# Mutating a minibinder against shikimate kinase

The target is shikimate kinase from Porphyromonas.

Target sequence: MTPEDPRPIFLIGFSGVGKTTIGRHLAEMTGRTFVDTDAYIEKKYHSSITDMFACCGIDKFRKRETVILIELSQYKDLIIATGGGMPCTDNNIDIMKSRGTVVYLYNNMDSLTDRLEICKADRPLVAHLDKEGIRRYVEETLPKRELYYTQAHHTVDVSGMMTIEDEKRMAEHILSVLNTPKS

Starting binder sequence: MKLLDLYKEFLKELRAQAKKLSIEEIDEFYDDFLDEVIERLKKGGPYTKSEFDQEQAVQDEYDRIVKEKFKKK

Structure prediction before any mutation:
């Protein structure tokens, strides 16, 4: 059952936390349209994020993220999985909160480190690092990003999510949180 | 000036400057444009699909020019 508020649901959190897989399950459960902002940008600009960083730099990429955030925020019935840095740039978190419902998918540092090592090839900021380097990256970066992530309307702990069944259960939990009226 | 007119004017100017400017100068020119677009997008709305399609056209042209200049290097 989809939430009564038709505005977008934004899934935020550190890279590798499972925003895309949980977002796809939420979209299936609610009948909403799923959008991954990293995939959206790659399709729009016909280039991988890695190539965009190499060619045009991170600052231009972040500006493109803000443009598509404003575009997507106008639509109804979306589940939006954002890139990990998108909420942390400019006033993007305020835009998300004013135009939809924001859910932070929290994962502890050990689980983030493990997940990032598995998927690092497509992550230009960590692709060249070994596991210890990834841990240092997470330790240096996560606290800074938490200043933004904790501004979300909801925080859901997804630590320990391993299987497709775990992902589905987590999506069900998130949907329950979204459908619970505040008293 | 309307946002759609801003996009059209910048696309015209970008095309006019493409052969004259270095990659670095094109990049700076495009950065200034993005800053103005973002400032305007934050102040107004809702925006039409046509406005975002025109924004896409500007970004596609910038990417084409940059790729072309890299190949000549």
């Amino acid at each position: 059952m989809t939430p009564e508020d038709p505005r977008p649901i934004f899934l935020i959190g550190f890279s590798g936390v499972g925003k895309t897989t949980i977002g796809r399950h939420l979209a299936e459960m609610t009948g909403r349209t799923f959008v991954d902002t990293d995939a959206y940008i790659e399709k729009k600009y016909h280039s991988s994020i890695t190539d965009m960083f190499a060619c045009c730099g991170i600052d231009k990429f972040r500006k493109r993220e803000t443009v598509i955030l404003i575009e997507l925020s106008q639509y109804k019935d979306l589940i939006i999985a954002t890139g990990g840095g998108m909420p942390c740039t400019d006033n993007n978190i305020d835009i998300m909160k004013s135009r939809g419902t924001v859910v932070y998918l929290y994962n502890n540092m050990d689980s983030l480190t493990d997940r990032l090592e598995i998927c690092k090839a497509d992550r230009p900021l960590v692709a060249h690092l070994d596991k210890e380097g990834i841990r240092r990256y997470v330790e240096e970066t996560l606290p800074k990003r938490e200043l933004y992530y904790t501004q979300a309307h909801h925080t859901v702990d997804v630590s320990g999510m391993m299987t497709i069944e775990d992902e589905k259960r987590m999506a069900e939990h998130i949907l329950s949180v979204l459908n619970t009226p505040k008293s | 000036m309307k946002l759609l007119d801003l996009y059209k004017e910048f696309l015209k100017e970008l095309r006019a400057q493409a052969k004259k400017l270095s990659i670095e100068e094109i990049d700076e020119f495009y950065d200034d444009f993005l800053d103005e677009v973002i400032e305007r997008l934050k102040k107004g709305g809702p925006y039409t699909k046509s406005e975002f399609d025109q924004e896409q056209a500007v970004q596609d042209e910038y990417d084409r020019i940059v790729k072309e200049k890299f190949k000549k290097k």

All structures and binding outcomes described here come from computation, not from measurement.

1. What does P46Y/Q56Y do to the starting binder? Predicted affinity decreases sharply. Binder Q56, in helix 3, lies against target K44 and hydrogen-bonds to its backbone, while loop residue P46 only grazes target Q74. The double tyrosine variant cannot be placed reliably on the target, so contacts cannot show which mutation is responsible.

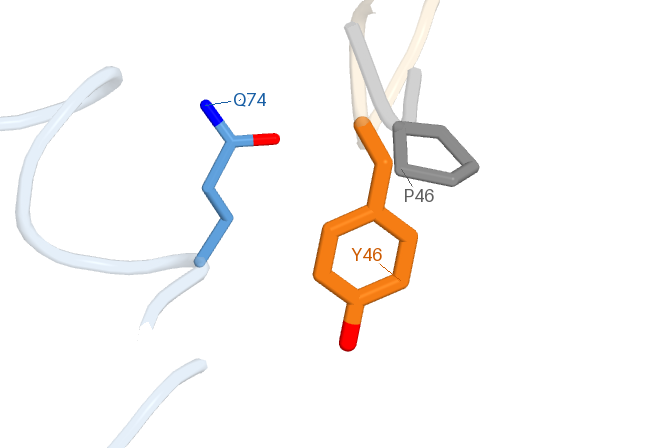
P46Y near target Q74, with the old side chain in gray, the new one in orange and target residues in blue. These views use one predicted model apiece and draw its polar contacts as dashes; a bond that most other predictions lack is treated as absent in the text.

2. How does K42Y/P46E compare with the start? Its predicted affinity is far lower, and no dependable binding position emerges. Binder K42, in helix 2, forms a salt bridge with target D90 and a hydrogen bond to target N91. Tyrosine lacks the charge for that bridge, a plausible cost, although glutamate in the loop may also contribute.

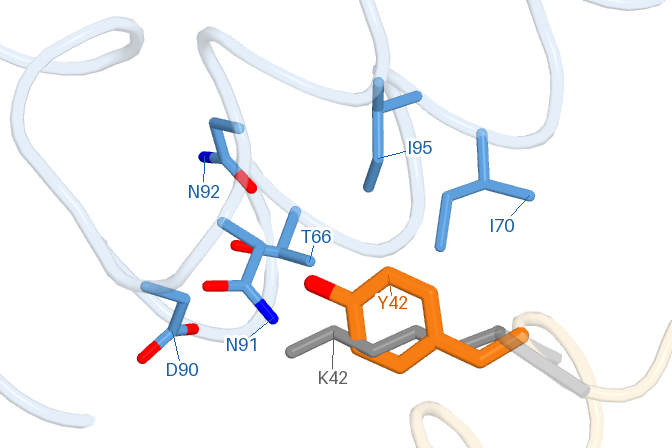
K42Y beside target D90, N91 and I95.

3. What happens with L34Q/L41K/E55L? There is a large decrease in predicted affinity, and the arrangement of the complex becomes uncertain. Binder L34 rests on target K60 and K63, and binder L41 on target V67 and I70. Polar replacements probably suit this packing poorly. Leucine at binder position 55 also cannot keep the salt bridge to target K44.

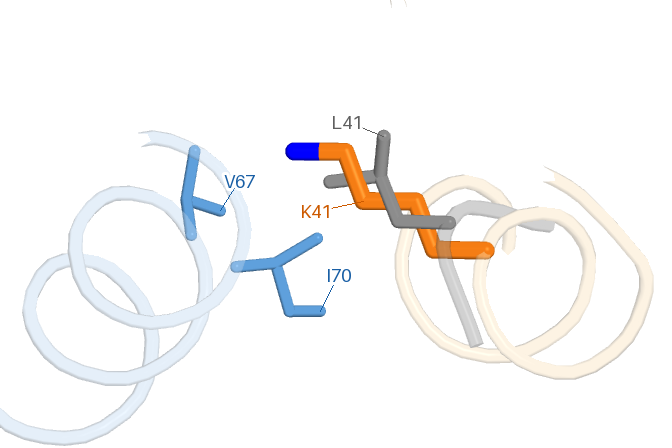
L41K near target V67 and I70, with the variant overlaid on the earlier design's pose.

4. How does the binder respond to L41F/F52Y? Predicted affinity is much lower, with no trustworthy model of the complex. Both mutations enlarge a packing side chain: binder L41 meets target V67 and I70, and binder F52 meets target E71. Crowding against this target helix is one possible explanation.

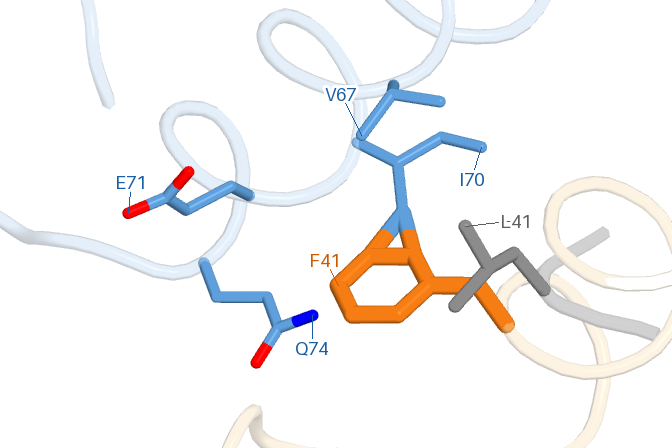
L41F alongside target V67, I70, E71 and Q74.

5. What follows from L34F/Q59I? Predicted affinity decreases steeply, and the binder finds no convincing position. Binder Q59, in helix 3, touches target Y45 and hydrogen-bonds to target R64, a bond isoleucine's side chain cannot make. Phenylalanine may also fit less well than leucine against target K60 and K63.

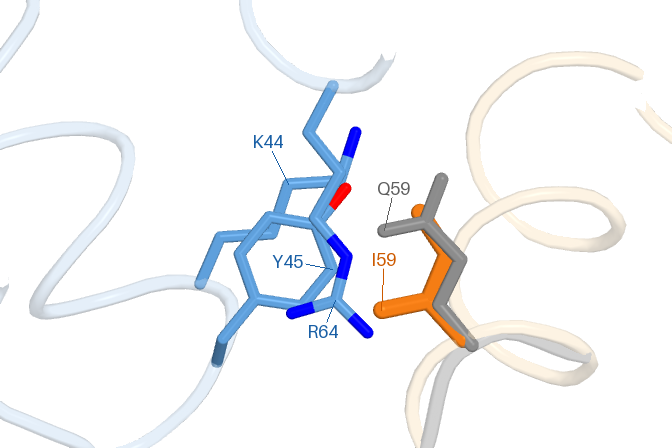
Q59I near target K44, Y45 and R64, with the variant superimposed on the earlier design's pose.

6. Where does D35E/I38V/K42L leave the design? Predicted affinity is far lower than at the start, and the new contacts cannot be assigned. All three mutations lie in helix 2. They lengthen the acid paired with target K63, shrink the side chain covering target K63, T66 and V67, and remove the charge facing target D90. Any of these could matter.

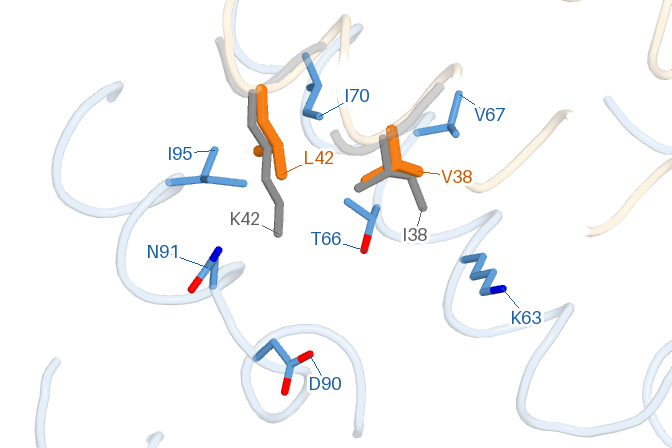
K42L and I38V with target K63, T66, V67, D90 and N91.

7. What is the effect of L41H/Y47F? Predicted affinity decreases. Binder H41 still touches target I70 but loses target V67, suggesting that histidine covers this hydrophobic patch less well. Binder F47 keeps the loop's hydrogen bond to target Q74, which uses the backbone. New contacts elsewhere, including binder V37 against target V67, apparently do not compensate.

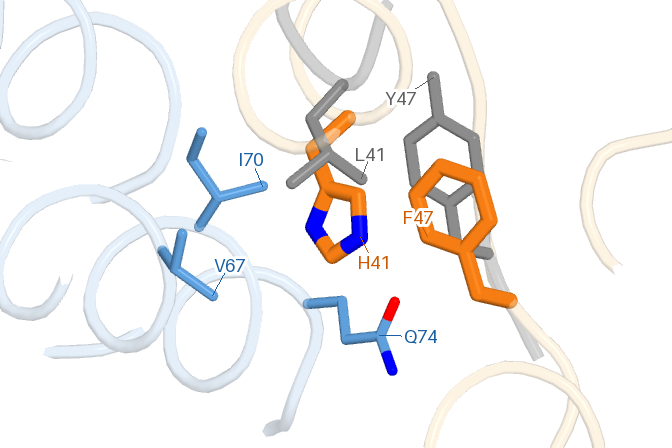
L41H and Y47F beside target V67, I70 and Q74.

8. How does P46Y/Y62D fare? Predicted affinity is lower, so the start remains the best design so far. The binder docks differently, with its Y46 reaching target R7, P8, Q74, K76 and R99 and hydrogen-bonding to the R99 backbone. In helix 3, binder Y62 gives up its packing against target C56 and K60, and the aspartate finds no lasting partner. That loss may outweigh the richer loop contacts.

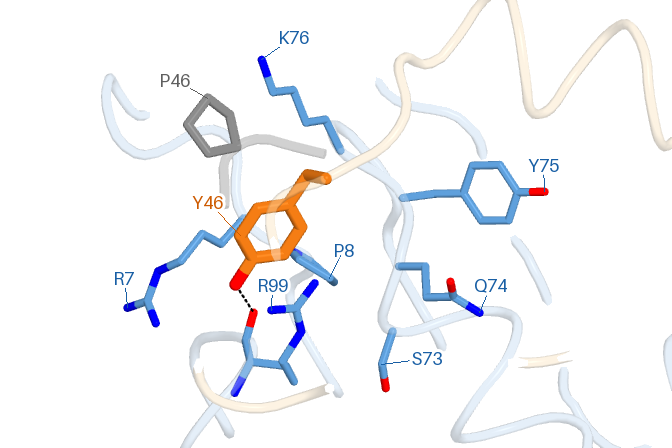
P46Y among target R7, P8, Q74, K76 and R99, with the old binder overlaid on the new pose.

9. What comes of D27S/E51A/Q56Y? Predicted affinity increases, making this the best design so far. Where glutamine meets only target K44, binder Y56 packs against target K44, Y45, V67, I68 and E71 and hydrogen-bonds to E71. A ring with a polar tip seems well suited to this mixed surface, though the trial does not isolate it. Binder position 27 exchanges its salt bridge with target K60 for a hydrogen bond, and position 51 has no persistent contact before or after. Target K44 switches its salt bridge from binder E55 to D53.

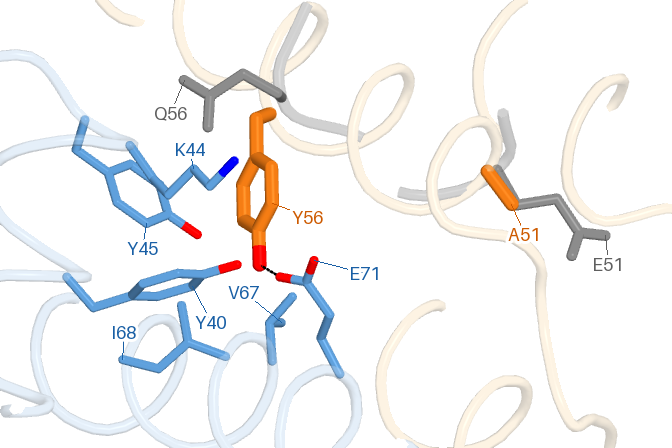
Q56Y and E51A with target K44, Y45, V67, I68 and E71.

10. What does adding K42R/D60L do? Predicted affinity is essentially unchanged, and the pair is not adopted. Binder R42 preserves the salt bridge to target D90 but loses lysine's contacts with target N91 and I95. In helix 3, binder position 60 trades a hydrogen bond to target H46 for packing against target Y45 and H46. The effects may cancel, or both may be small.

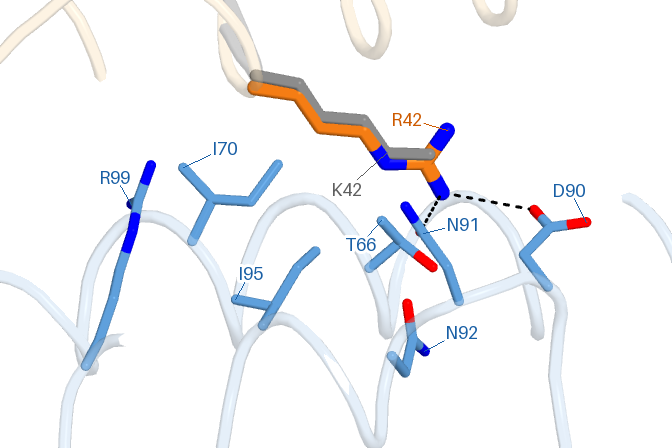
K42R near target D90, N91 and I95.

11. And what about D60L/F70R? Predicted affinity is higher, and both mutations are carried forward. Binder L60 again lies against the rings of target Y45 and H46. Binder F70 has no stable contact in the preceding design, whereas R70 reaches target C55 and hydrogen-bonds to its backbone. Binder Y62 also gains contact with target K60. Since trial 10 shares D60L, the difference suggests that F70R helps, K42R hurts, or both.

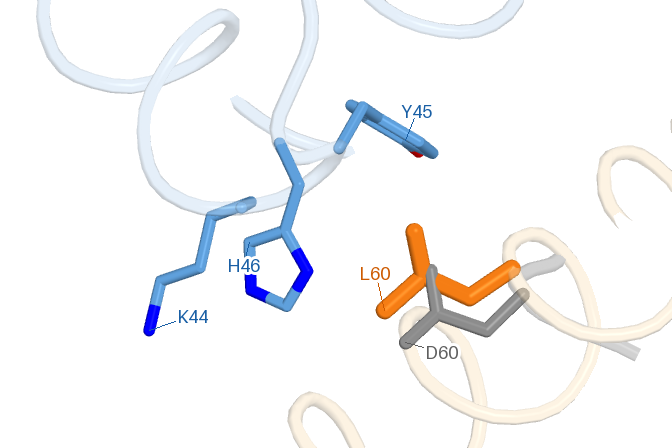
D60L beside target K44, Y45 and H46.

12. How does D31R/F52M affect this new design? Predicted affinity decreases greatly. Binder D31, in helix 2, forms salt bridges with target K60 and K63; arginine brings a like charge to these lysines and merely rests against K63. Binder F52 spans target V67, I70, E71 and Q74, of which methionine retains only E71. Both losses are plausible causes, and binder K42 also loses its bridge to target D90.

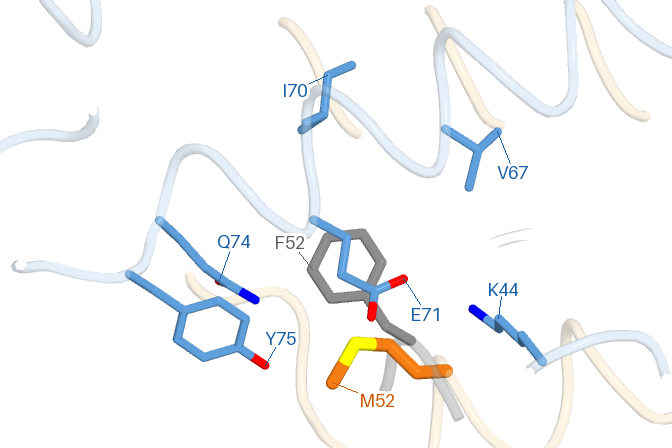
F52M with target V67, I70, E71 and Q74.

13. What results from L34H/P46E/D53P? Predicted affinity is much lower, and the binder shifts on the target. Its position 34 leaves target K63 and only brushes target V67, position 46 parts from target Q74, and position 53 loses its salt bridge to target K44. Proline may also distort helix 3. The disruption extends to binder K42, whose bridge to target D90 breaks.

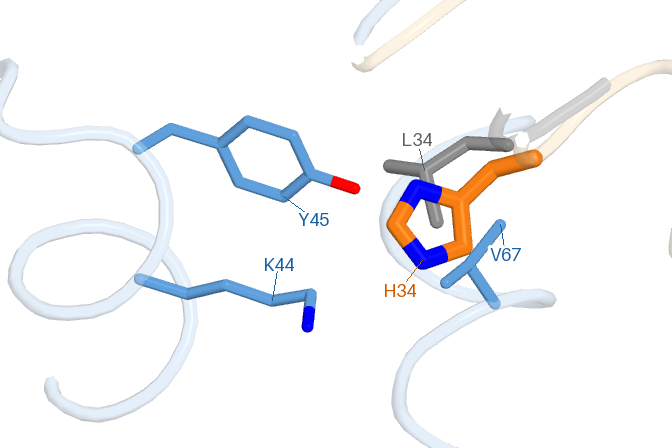
L34H with target K44, Y45 and V67, the old binder superimposed on the new pose.

14. What does Y30N/P46Y bring? Predicted affinity increases, and this becomes the best design so far. The contacts offer little explanation. Binder Y30 packs against target K60 and hydrogen-bonds to target R64, while N30 hardly reaches either; binder Y46 touches target Q74, as proline does. Adjustments elsewhere may help, with binder L34 settling against target K60 and binder E55 hydrogen-bonding to target Y45. Given trials 1 and 8, the result with P46Y seems to depend on its accompanying mutations.

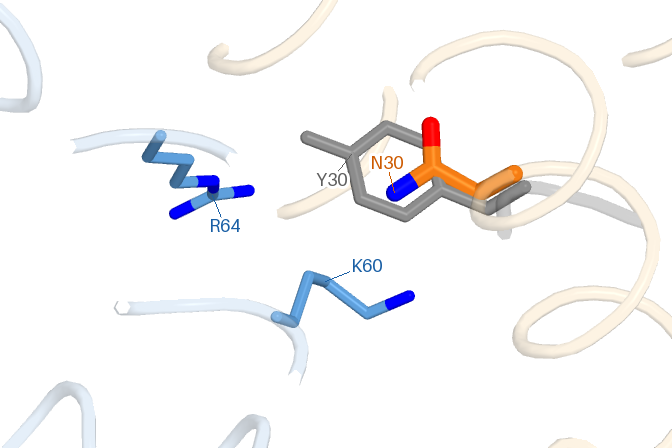
Y30N near target K60 and R64.

15. How does F52L/Q59M turn out? Predicted affinity is far lower, and the best design so far stands. Binder L52 keeps target E71 but loses target V67, I70 and Q74, just as methionine does in trial 12, which suggests that the broad ring matters. Binder M59 lies against target K44 and Y45 but gives up the hydrogen bond to target R64, so either mutation could be responsible.

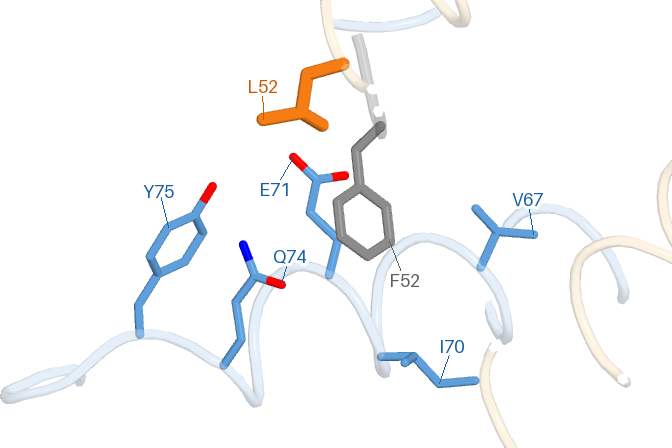
F52L alongside target V67, I70, E71 and Q74.

The best design overall comes from trial 14 and carries D27S/Y30N/P46Y/E51A/Q56Y/D60L/F70R. Its predicted affinity is far higher than that of the start, and its interface is modelled with confidence.

Final binder sequence: MKLLDLYKEFLKELRAQAKKLSIEEISEFNDDFLDEVIERLKKGGYYTKSAFDQEYAVQLEYDRIVKEKRKKK

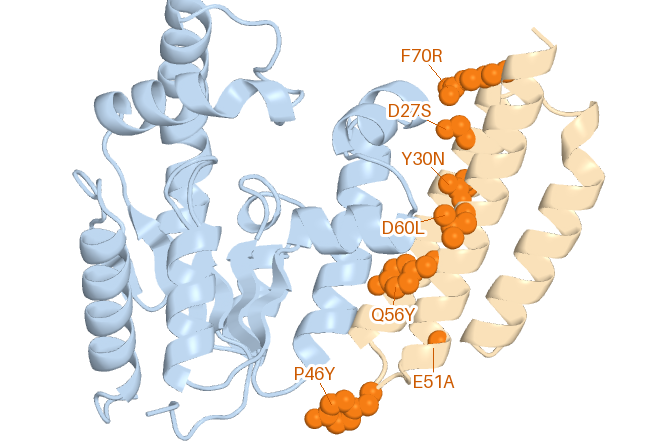
The whole final complex, with the target in pale blue, the binder in pale orange and the side chains that differ from the start as orange spheres.

What, then, does this target want from a binder? Along helix 2, the predictions favor aliphatic side chains at binder L34, I38 and L41, covering the target helix from K60 to I70. Complementary charges flank them: binder D31 and D35 pair with target K60 and K63, and binder K42 with target D90.

Along helix 3, they favor aromatic rings at binder F52 and Y56 around target E71, and polar partners for target R64 at binder Q59 and D63. The preferred design also places a leucine at position 60 against target Y45 and H46, and a long hydrogen-bond donor at position 70 by target C55.

Predicted affinity is lower in variants that put polar or aromatic residues at binder positions 34 or 41, remove the charge at 42, reverse it at 31, replace F52, make 59 nonpolar or exchange Y62 for aspartate. These are the changes to avoid, bearing in mind that each is tested only alongside other mutations.